Client: The target is a putative ester cyclase from Pseudomonadota: MTDRRFFLALAAAGATVAIAPRTTARAASSADANAANSALLDRYTAAINAHDTTAFPAIFTESYIQHSGRSPSGLAAQVENFHRIQETWPDIQMRVEDRIIDGDKVVARCIYTATHDRTVRGFTATGKKISFATIDIWRVEGSKFAEHWDLVDTAGLEKQLSGK

The starting design is a 70-residue minibinder: SDADRSAEARREFEQIERTARMLERILDRNRDNPDIKDRLVEILRDLARIRRSFENDFGSDGFALSFFFF

A model of the two together, with the target as the first chain:
């Protein structure tokens, strides 16, 4: 499969032969964008783990498009949704186990941990630690997360809540 | 209701399929980067495990599927 960046450079080369270091310049620009998008994920992670929704306006766009179907779109909805998570899981923490930065896309494999110390989804508290995995994909726009898709291992979580 | 639970299950499976397609496109774009490829393989393994969990719940008991969407 032909690299799209190489193909675009060839198309531009017909008009811009003097761009001799375009591969080097594009690689440096991509590395800078990758570092910035990776740092954005770090700020997201820190805000989640600090339980600090006052950081969210610097992380999510106002119109933030949410595809999960579990919460509405928009920055305000993300704040409200996280407050509900804090009420359910007062000690929730999250780790990014793997990340991939691909252009304007950020992919994360995440593990959430918390204590089952209250009734959750109809299951009486077990007092045990729980953990569940997520896969998250974001689109970045203007140094913020603008769009989000996710999968959550709710089946694995429910097994833990039931004490099995 | 059963119709509501079935609609929710279909939406979740469509989201799984959409997410898989997005990850596969990222994999294709990064075939020549072994570090990214290795990480994507791990992420795709987790996706497959999550999909199997939903398939097992859906295929064996509509009650278990109901718990998933609450």
């Amino acid at each position: 499969m032909t690299d799209r960046r190489f193909f675009l450079a060839l198309a531009a080369a017909g008009a811009t032969v003097a761009i001799a270091p375009r591969t080097t310049a594009r690689a440096a620009s991509s590395a800078d964008a990758n570092a910035a998008n990776s740092a954005l994920l770090d700020r997201y992670t820190a805000a989640i783990n600090a339980h600090d929704t006052t950081a969210f306006p610097a992380i999510f766009t106002e119109s933030y498009i949410q595809h999960s179907g579990r919460s509405p779109s928009g920055l305000a909805a993300q704040v409200e949704n996280f407050h509900r998570i804090q009420e359910t899981w007062p000690d929730i923490q999250m780790r990014v186990e793997d990340r991939i930065i691909d252009g304007d896309k950020v992919v994360a494999r995440c593990i959430y941990t918390a204590t089952h110390d209250r009734t959750v989804r109809g299951f009486t508290a077990t007092g045990k630690k729980i953990s569940f995995a997520t896969i998250d994909i974001w689109r970045v726009e203007g140094s913020k997360f603008a769009e989000h898709w996710d999968l959550v291992d709710t089946a694995g979580l429910e097994k833990q809540l039931s004490g099995k | 209701s059963d119709a509501d639970r079935s609609a929710e299950a279909r939406r979740e499976f469509e989201q799984i399929e959409r997410t898989a397609r997005m990850l596969e496109r990222i994999l294709d774009r990064n075939r020549d980067n072994p570090d990214i490829k290795d990480r994507l393989v791990e992420i795709l393994r987790d996706l497959a495990r999550i999909r199997r969990s939903f398939e097992n719940d859906f295929g064996s008991d509509g009650f278990a599927l109901s718990f998933f969407f609450f």

Where do they meet?

Consultant: Two binder helices lie across the target's strands and neighboring loops. That surface offers hydrophobic Ile100, Val107, Ile135, Ile137, Trp149 and Leu151, alongside charged Asp98, Asp102, Arg109 and Asp153. All structures and outcomes here are computed, and no binder has been made or tested. Each variant is compared with the incumbent, the best design so far.

Client: What does Phe68→Leu do in the binder's tail?

Consultant: It ranks about the same, so the starting design stays. Phenylalanine only grazes the target's Arg70 and Thr154, and leucine makes no lasting contact. There is apparently little here to lose.

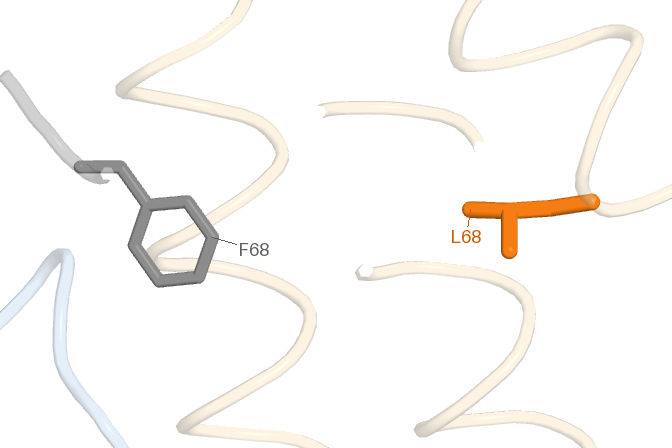
Phe68→Leu, with the old binder overlaid on the new pose, the old side chain gray and the new orange; target residues, blue in close-ups, are too distant to appear. Throughout, dashed lines are the polar contacts of just the one model drawn; the text follows the consensus of the predictions, so the two can differ.

Client: And Ser53→Asn, in the second helix?

Consultant: This is a better predicted binder and becomes the incumbent. Serine hardly reaches the target's Asp153 and Ala155. The longer asparagine rests against Asp153 and hydrogen-bonds to it, so the gain plausibly comes from fuller contact with this edge of the site.

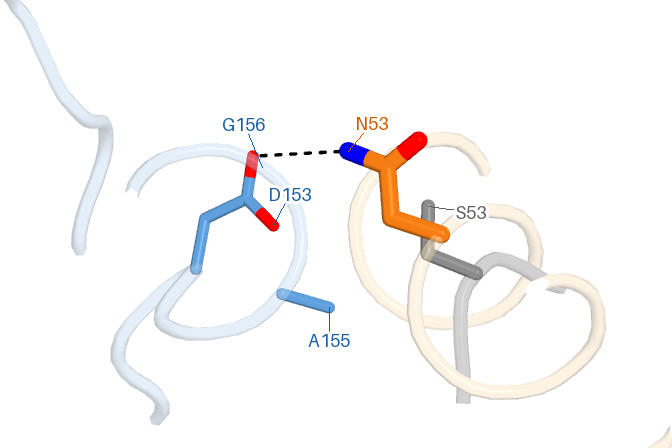
Ser53→Asn beside the target's Asp153, Ala155 and Gly156.

Client: How does Asp46→Leu fare in the same helix?

Consultant: Predicted binding is essentially unchanged, and Asp46 stays. Aspartate forms a salt bridge with the target's Arg109. Leucine gives that up but lies against Arg109, Ala133 and Ile135 in a shifted pose. Added nonpolar contact may offset the lost charge pair.

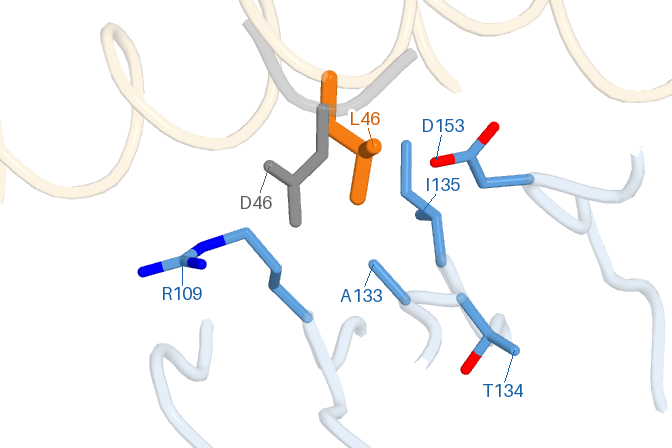
Asp46→Leu with the target's Arg109, Ala133 and Ile135.

Client: What about Ile50→Ser, a turn farther along?

Consultant: The variant ranks far lower. Isoleucine packs against the target's Leu151 and Asp153, whereas serine only brushes Leu151, and the binder shifts. A small polar side chain probably leaves this hydrophobic patch poorly covered.

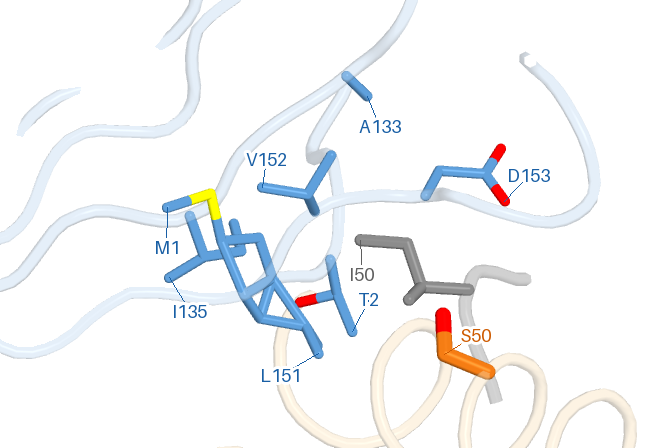
Ile50→Ser near the target's Ile135, Leu151 and Asp153.

Client: Suppose Ile50→Asp comes with Glu12→Gln in the first helix?

Consultant: The calculation strongly disfavors the pair. In the incumbent, Glu12 has no steady target contact, and glutamine adds none. Asp50 loses isoleucine's packing and puts negative charge beside the target's Asp153. Given the serine result, position 50 is the likelier cause, though neither replacement is isolated.

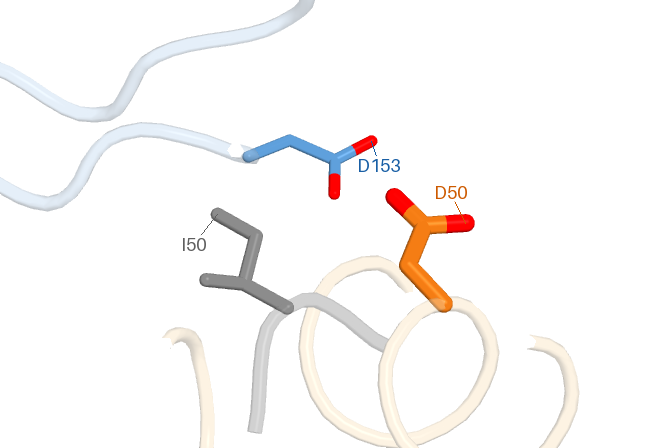
Ile50→Asp by the target's Asp153, with the old binder overlaid on the new pose.

Client: How about Arg29→His with Arg39→Phe, one in each helix?

Consultant: Predicted binding is weaker. His29 trades a salt bridge with the target's Asp102 for a hydrogen bond and packing. Arg39 hydrogen-bonds to the target's Arg99 backbone and lies on Ile100, while Phe39 rests on Asp98 instead. The pose moves, and the binder's Asn30 loses its bond to Asp102. Either replacement could be responsible.

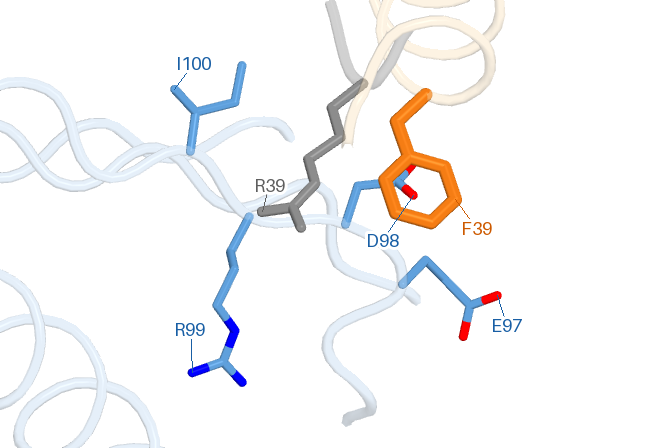
Arg39→Phe with the target's Asp98, Arg99 and Ile100.

Client: What happens with Ile43→Ala and Asn53→Arg, both in the second helix?

Consultant: Together they give a poorer predicted binder. Ile43 spans the target's Ile100, Arg109 and Ile135, but alanine keeps only Arg109. Arg53 exchanges the hydrogen bond to Asp153 for a salt bridge and touches Ala155. Lost hydrophobic packing is a reasonable suspect, although the bulky arginine may contribute to the shifted pose.

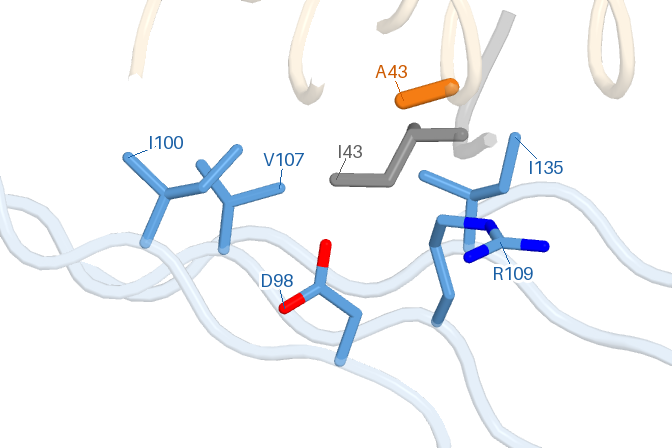
Ile43→Ala with the target's Ile100, Arg109 and Ile135.

Client: And Ile43→Val, paired with Ile16→Thr in the first helix?

Consultant: That variant ranks level with the incumbent. The pose shifts, but Thr16 still meets the target's Leu151, and Val43 keeps Arg109 and Ile135 while losing Ile100. Both replacements retain a branched shape, which may preserve enough packing.

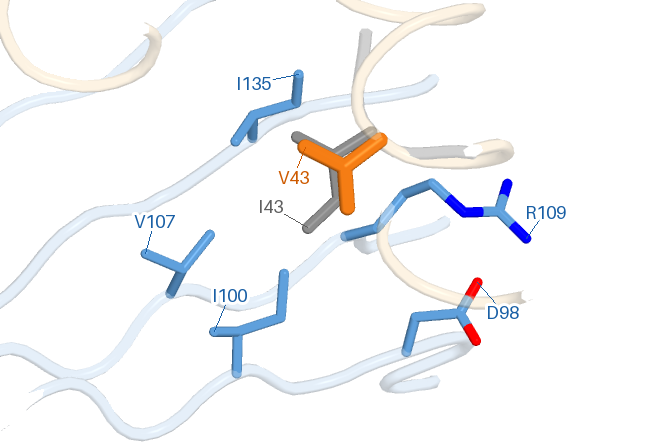
Ile43→Val with the target's Ile100, Arg109 and Ile135.

Client: What does Asn53→Phe do?

Consultant: By the model, it is about as likely to bind, so asparagine stays. The hydrogen bond to the target's Asp153 disappears, and the ring settles on Thr154 and Ala155 as the binder shifts. This edge seems to accept packing in place of a polar bond.

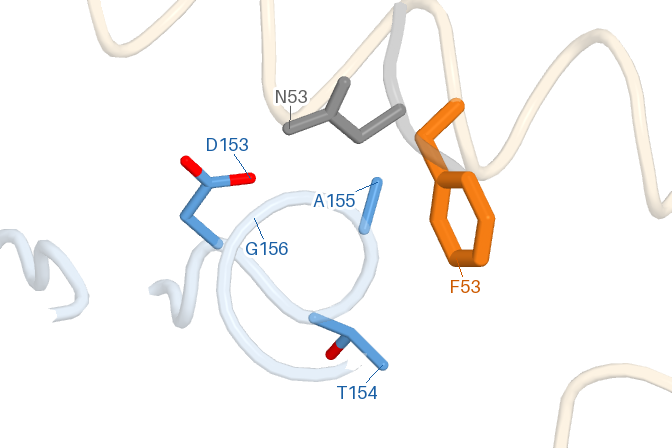
Asn53→Phe with the target's Asp153, Thr154 and Ala155.

Client: And Leu47→Met, midway along the second helix?

Consultant: The ranking holds steady. Leucine contacts the target's Ile135, and methionine contacts Leu151 instead. One hydrophobic contact replaces another, presumably an even exchange.

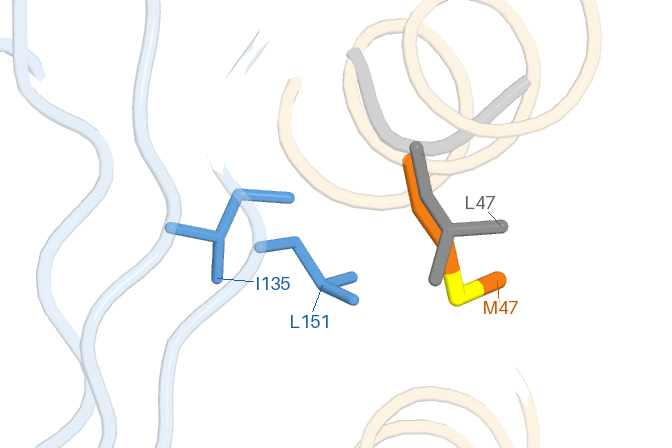
Leu47→Met with the target's Ile135 and Leu151.

Client: What about Phe54→Leu, toward that helix's end?

Consultant: The calculation has no real preference. Phenylalanine lies against the target's Ala155, which leucine scarcely reaches. That peripheral contact appears to contribute little.

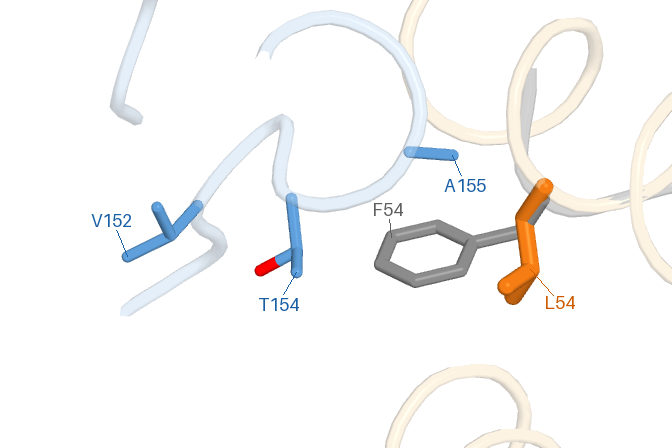
Phe54→Leu near the target's Val152, Thr154 and Ala155.

Client: How does Glu42→Ala compare, in the same helix?

Consultant: It is a comparable predicted binder. Both side chains touch the target's Arg109, and glutamate has no salt bridge there to lose, which may explain why its charge is dispensable.

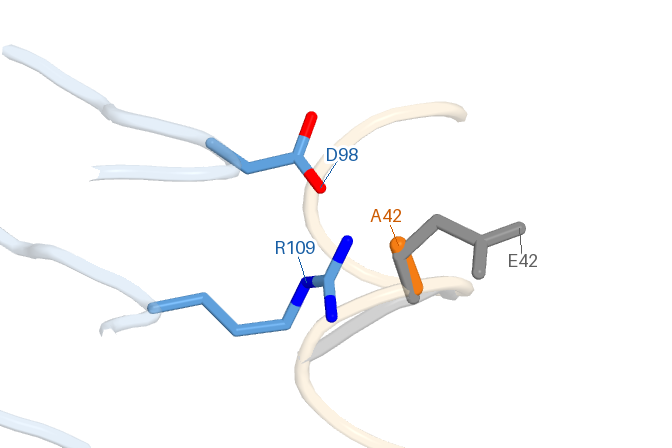
Glu42→Ala with the target's Asp98 and Arg109.

Client: What if Glu12→Asn accompanies Phe54→Leu?

Consultant: Predicted binding stays much the same. Asn12 skims the target's Leu151 and Thr154, where glutamate has no stable contact, and Leu54 again loosens contact with Ala155. The shifted pose pairs the binder's Arg5 with the target's Glu158, without a net benefit.

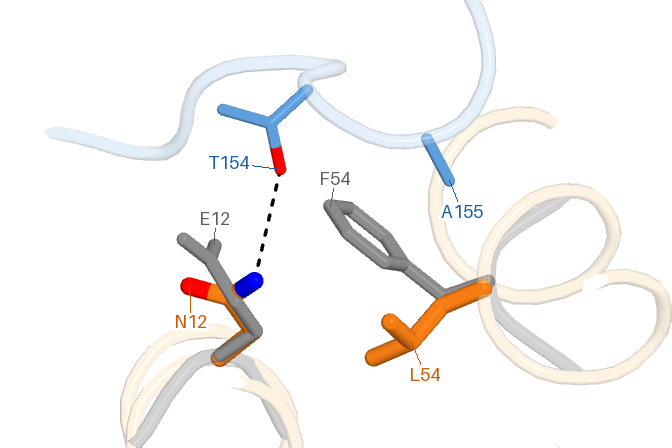
Glu12→Asn and Phe54→Leu, with the target's Thr154 and Ala155 and the old binder overlaid on the new pose.

Client: And Arg39→Leu with Asp46→Asn?

Consultant: This variant is much less likely to bind, by the model. Leu39 touches the target's Asp98 and Ile100 but cannot hydrogen-bond to the Arg99 backbone. Asn46 loses both salt bridge and packing with Arg109, and only grazes Ile135. The pose shifts, taking the binder's Leu40 and Ile43 off Ile100. Unlike leucine at 46, asparagine offers little packing in return for the charge, but the two replacements' effects cannot be separated.

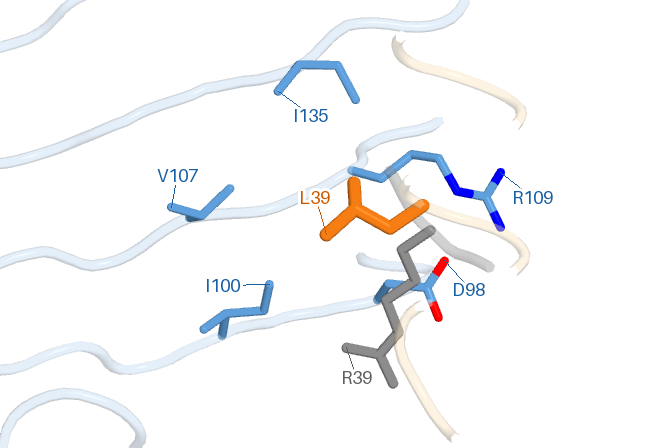
Arg39→Leu with the target's Asp98 and Ile100, the old binder overlaid on the new pose.

Client: What about Asp46→Met alone?

Consultant: It ranks alongside the incumbent. The salt bridge goes, but methionine stretches across the target's Arg109, Ala133, Thr134, Ile135 and Asp153. As with leucine, broader packing seems to compensate without bringing an advantage.

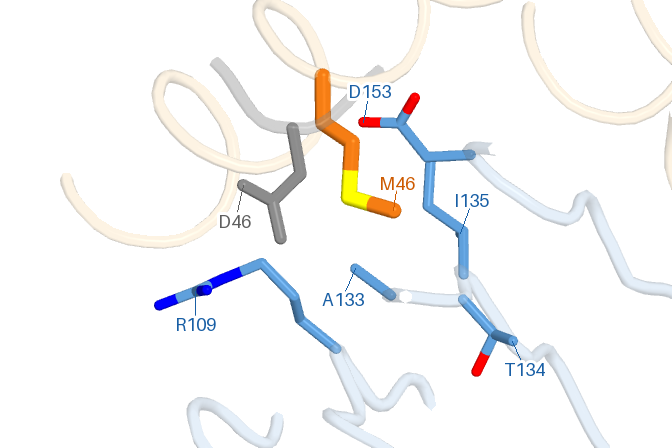
Asp46→Met with the target's Arg109, Ala133, Thr134, Ile135 and Asp153.

Client: How do Ile26→Val and Leu40→Met fare, one in each helix?

Consultant: They leave predicted binding about where it is. In a shifted pose, Val26 keeps isoleucine's contact with the target's Asp102 and adds Lys105 and Val107, while Met40 largely loses leucine's hold on Ile100. The changes may cancel, or both may be minor.

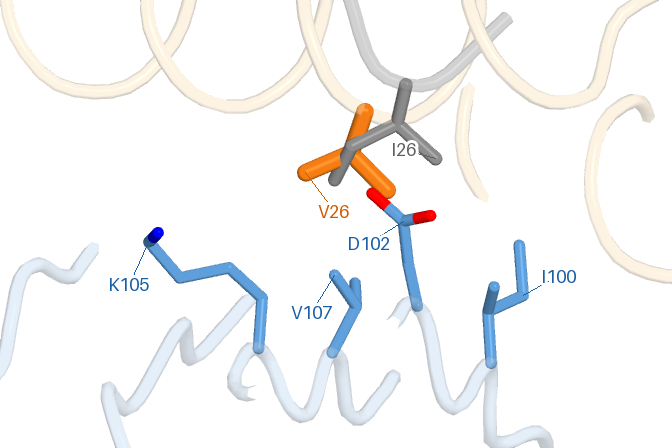
Ile26→Val with the target's Asp102, Lys105 and Val107.

Client: And Glu8→Asp, early in the first helix?

Consultant: It ranks no differently to speak of. Neither side chain contacts the target consistently, so shortening it has little to disturb.

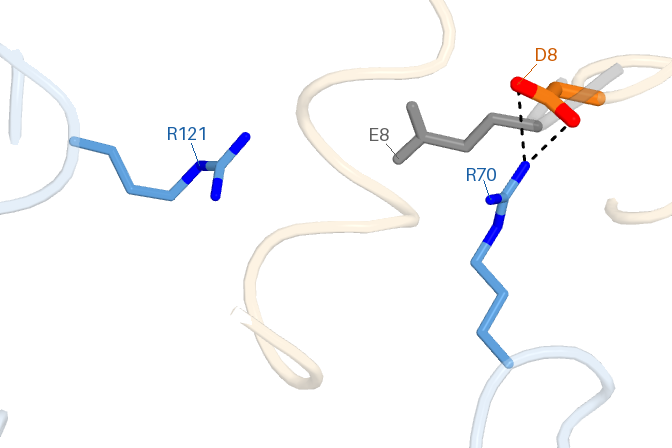
Glu8→Asp near the target's Arg70 and Arg121.

Client: What about Glu12→Thr with Asp46→Glu?

Consultant: The calculation favors this variant, and it becomes the incumbent. Thr12 lightly touches the target's Leu151, where glutamate has no steady contact. Glu46 keeps the salt bridge and packing with Arg109, and its extra methylene extends contact to Ala133 and Ile135. Combining charge pairing with packing is a plausible explanation, though Thr12 may share the credit. The gain comes despite the binder's Arg39 losing its backbone hydrogen bond.

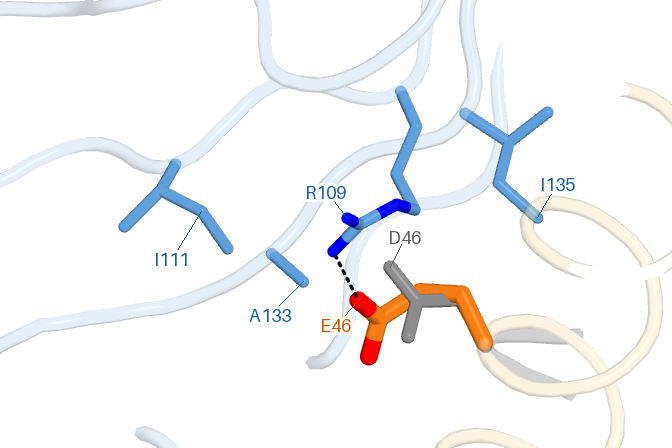
Asp46→Glu with the target's Arg109, Ile111, Ala133 and Ile135.

Client: Which design is best overall?

Consultant: The one carrying Glu12→Thr, Asp46→Glu and Ser53→Asn. It ranks far higher than the start, and its interface is predicted with confidence.

Its sequence is: SDADRSAEARRTFEQIERTARMLERILDRNRDNPDIKDRLVEILRELARIRRNFENDFGSDGFALSFFFF

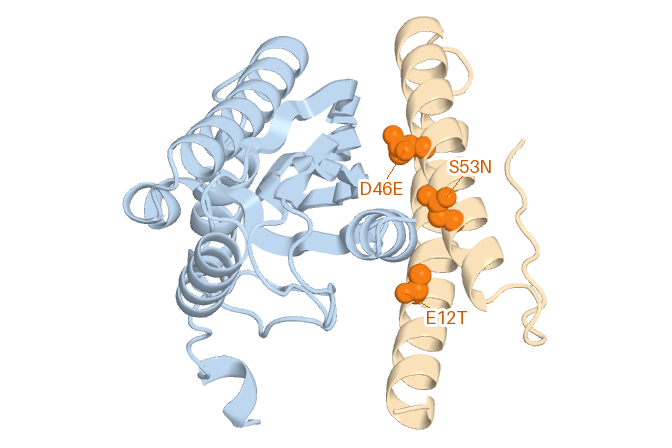
The final complex, with the target pale blue, the binder pale orange and side chains that differ from the start as orange spheres.

Client: What does this target want from a binder?

Consultant: The predictions favor hydrophobic coverage of the strands, with polar partners around it. The clearest case is binder position 50, where isoleucine covers the target's Ile135, Leu151 and Asp153. Position 43 seems to need a branched hydrophobic residue against Ile135, and 47 accepts leucine or methionine.

At binder position 46, the favored design has glutamate, long enough to pack while pairing with the target's Arg109. At 53, asparagine bonding to Asp153 is preferred over serine, and phenylalanine does about as well.

Elsewhere, the binder's Ile16 meets Leu151, Met22 covers Ile137 and Trp149, Arg29 and Asn30 engage Asp102, and Ile36, Arg39 and Leu40 rest on Ile100. None of these is varied alone, so their individual weight is uncertain. Binder positions 8, 42, 54 and 68 tolerate the replacements tried.

The predictions argue against serine or aspartate at 50. Less firmly, because the evidence comes from pairs, they discourage alanine at 43, hydrophobic replacements for Arg39, and a residue at 46 that offers neither charge pairing nor packing.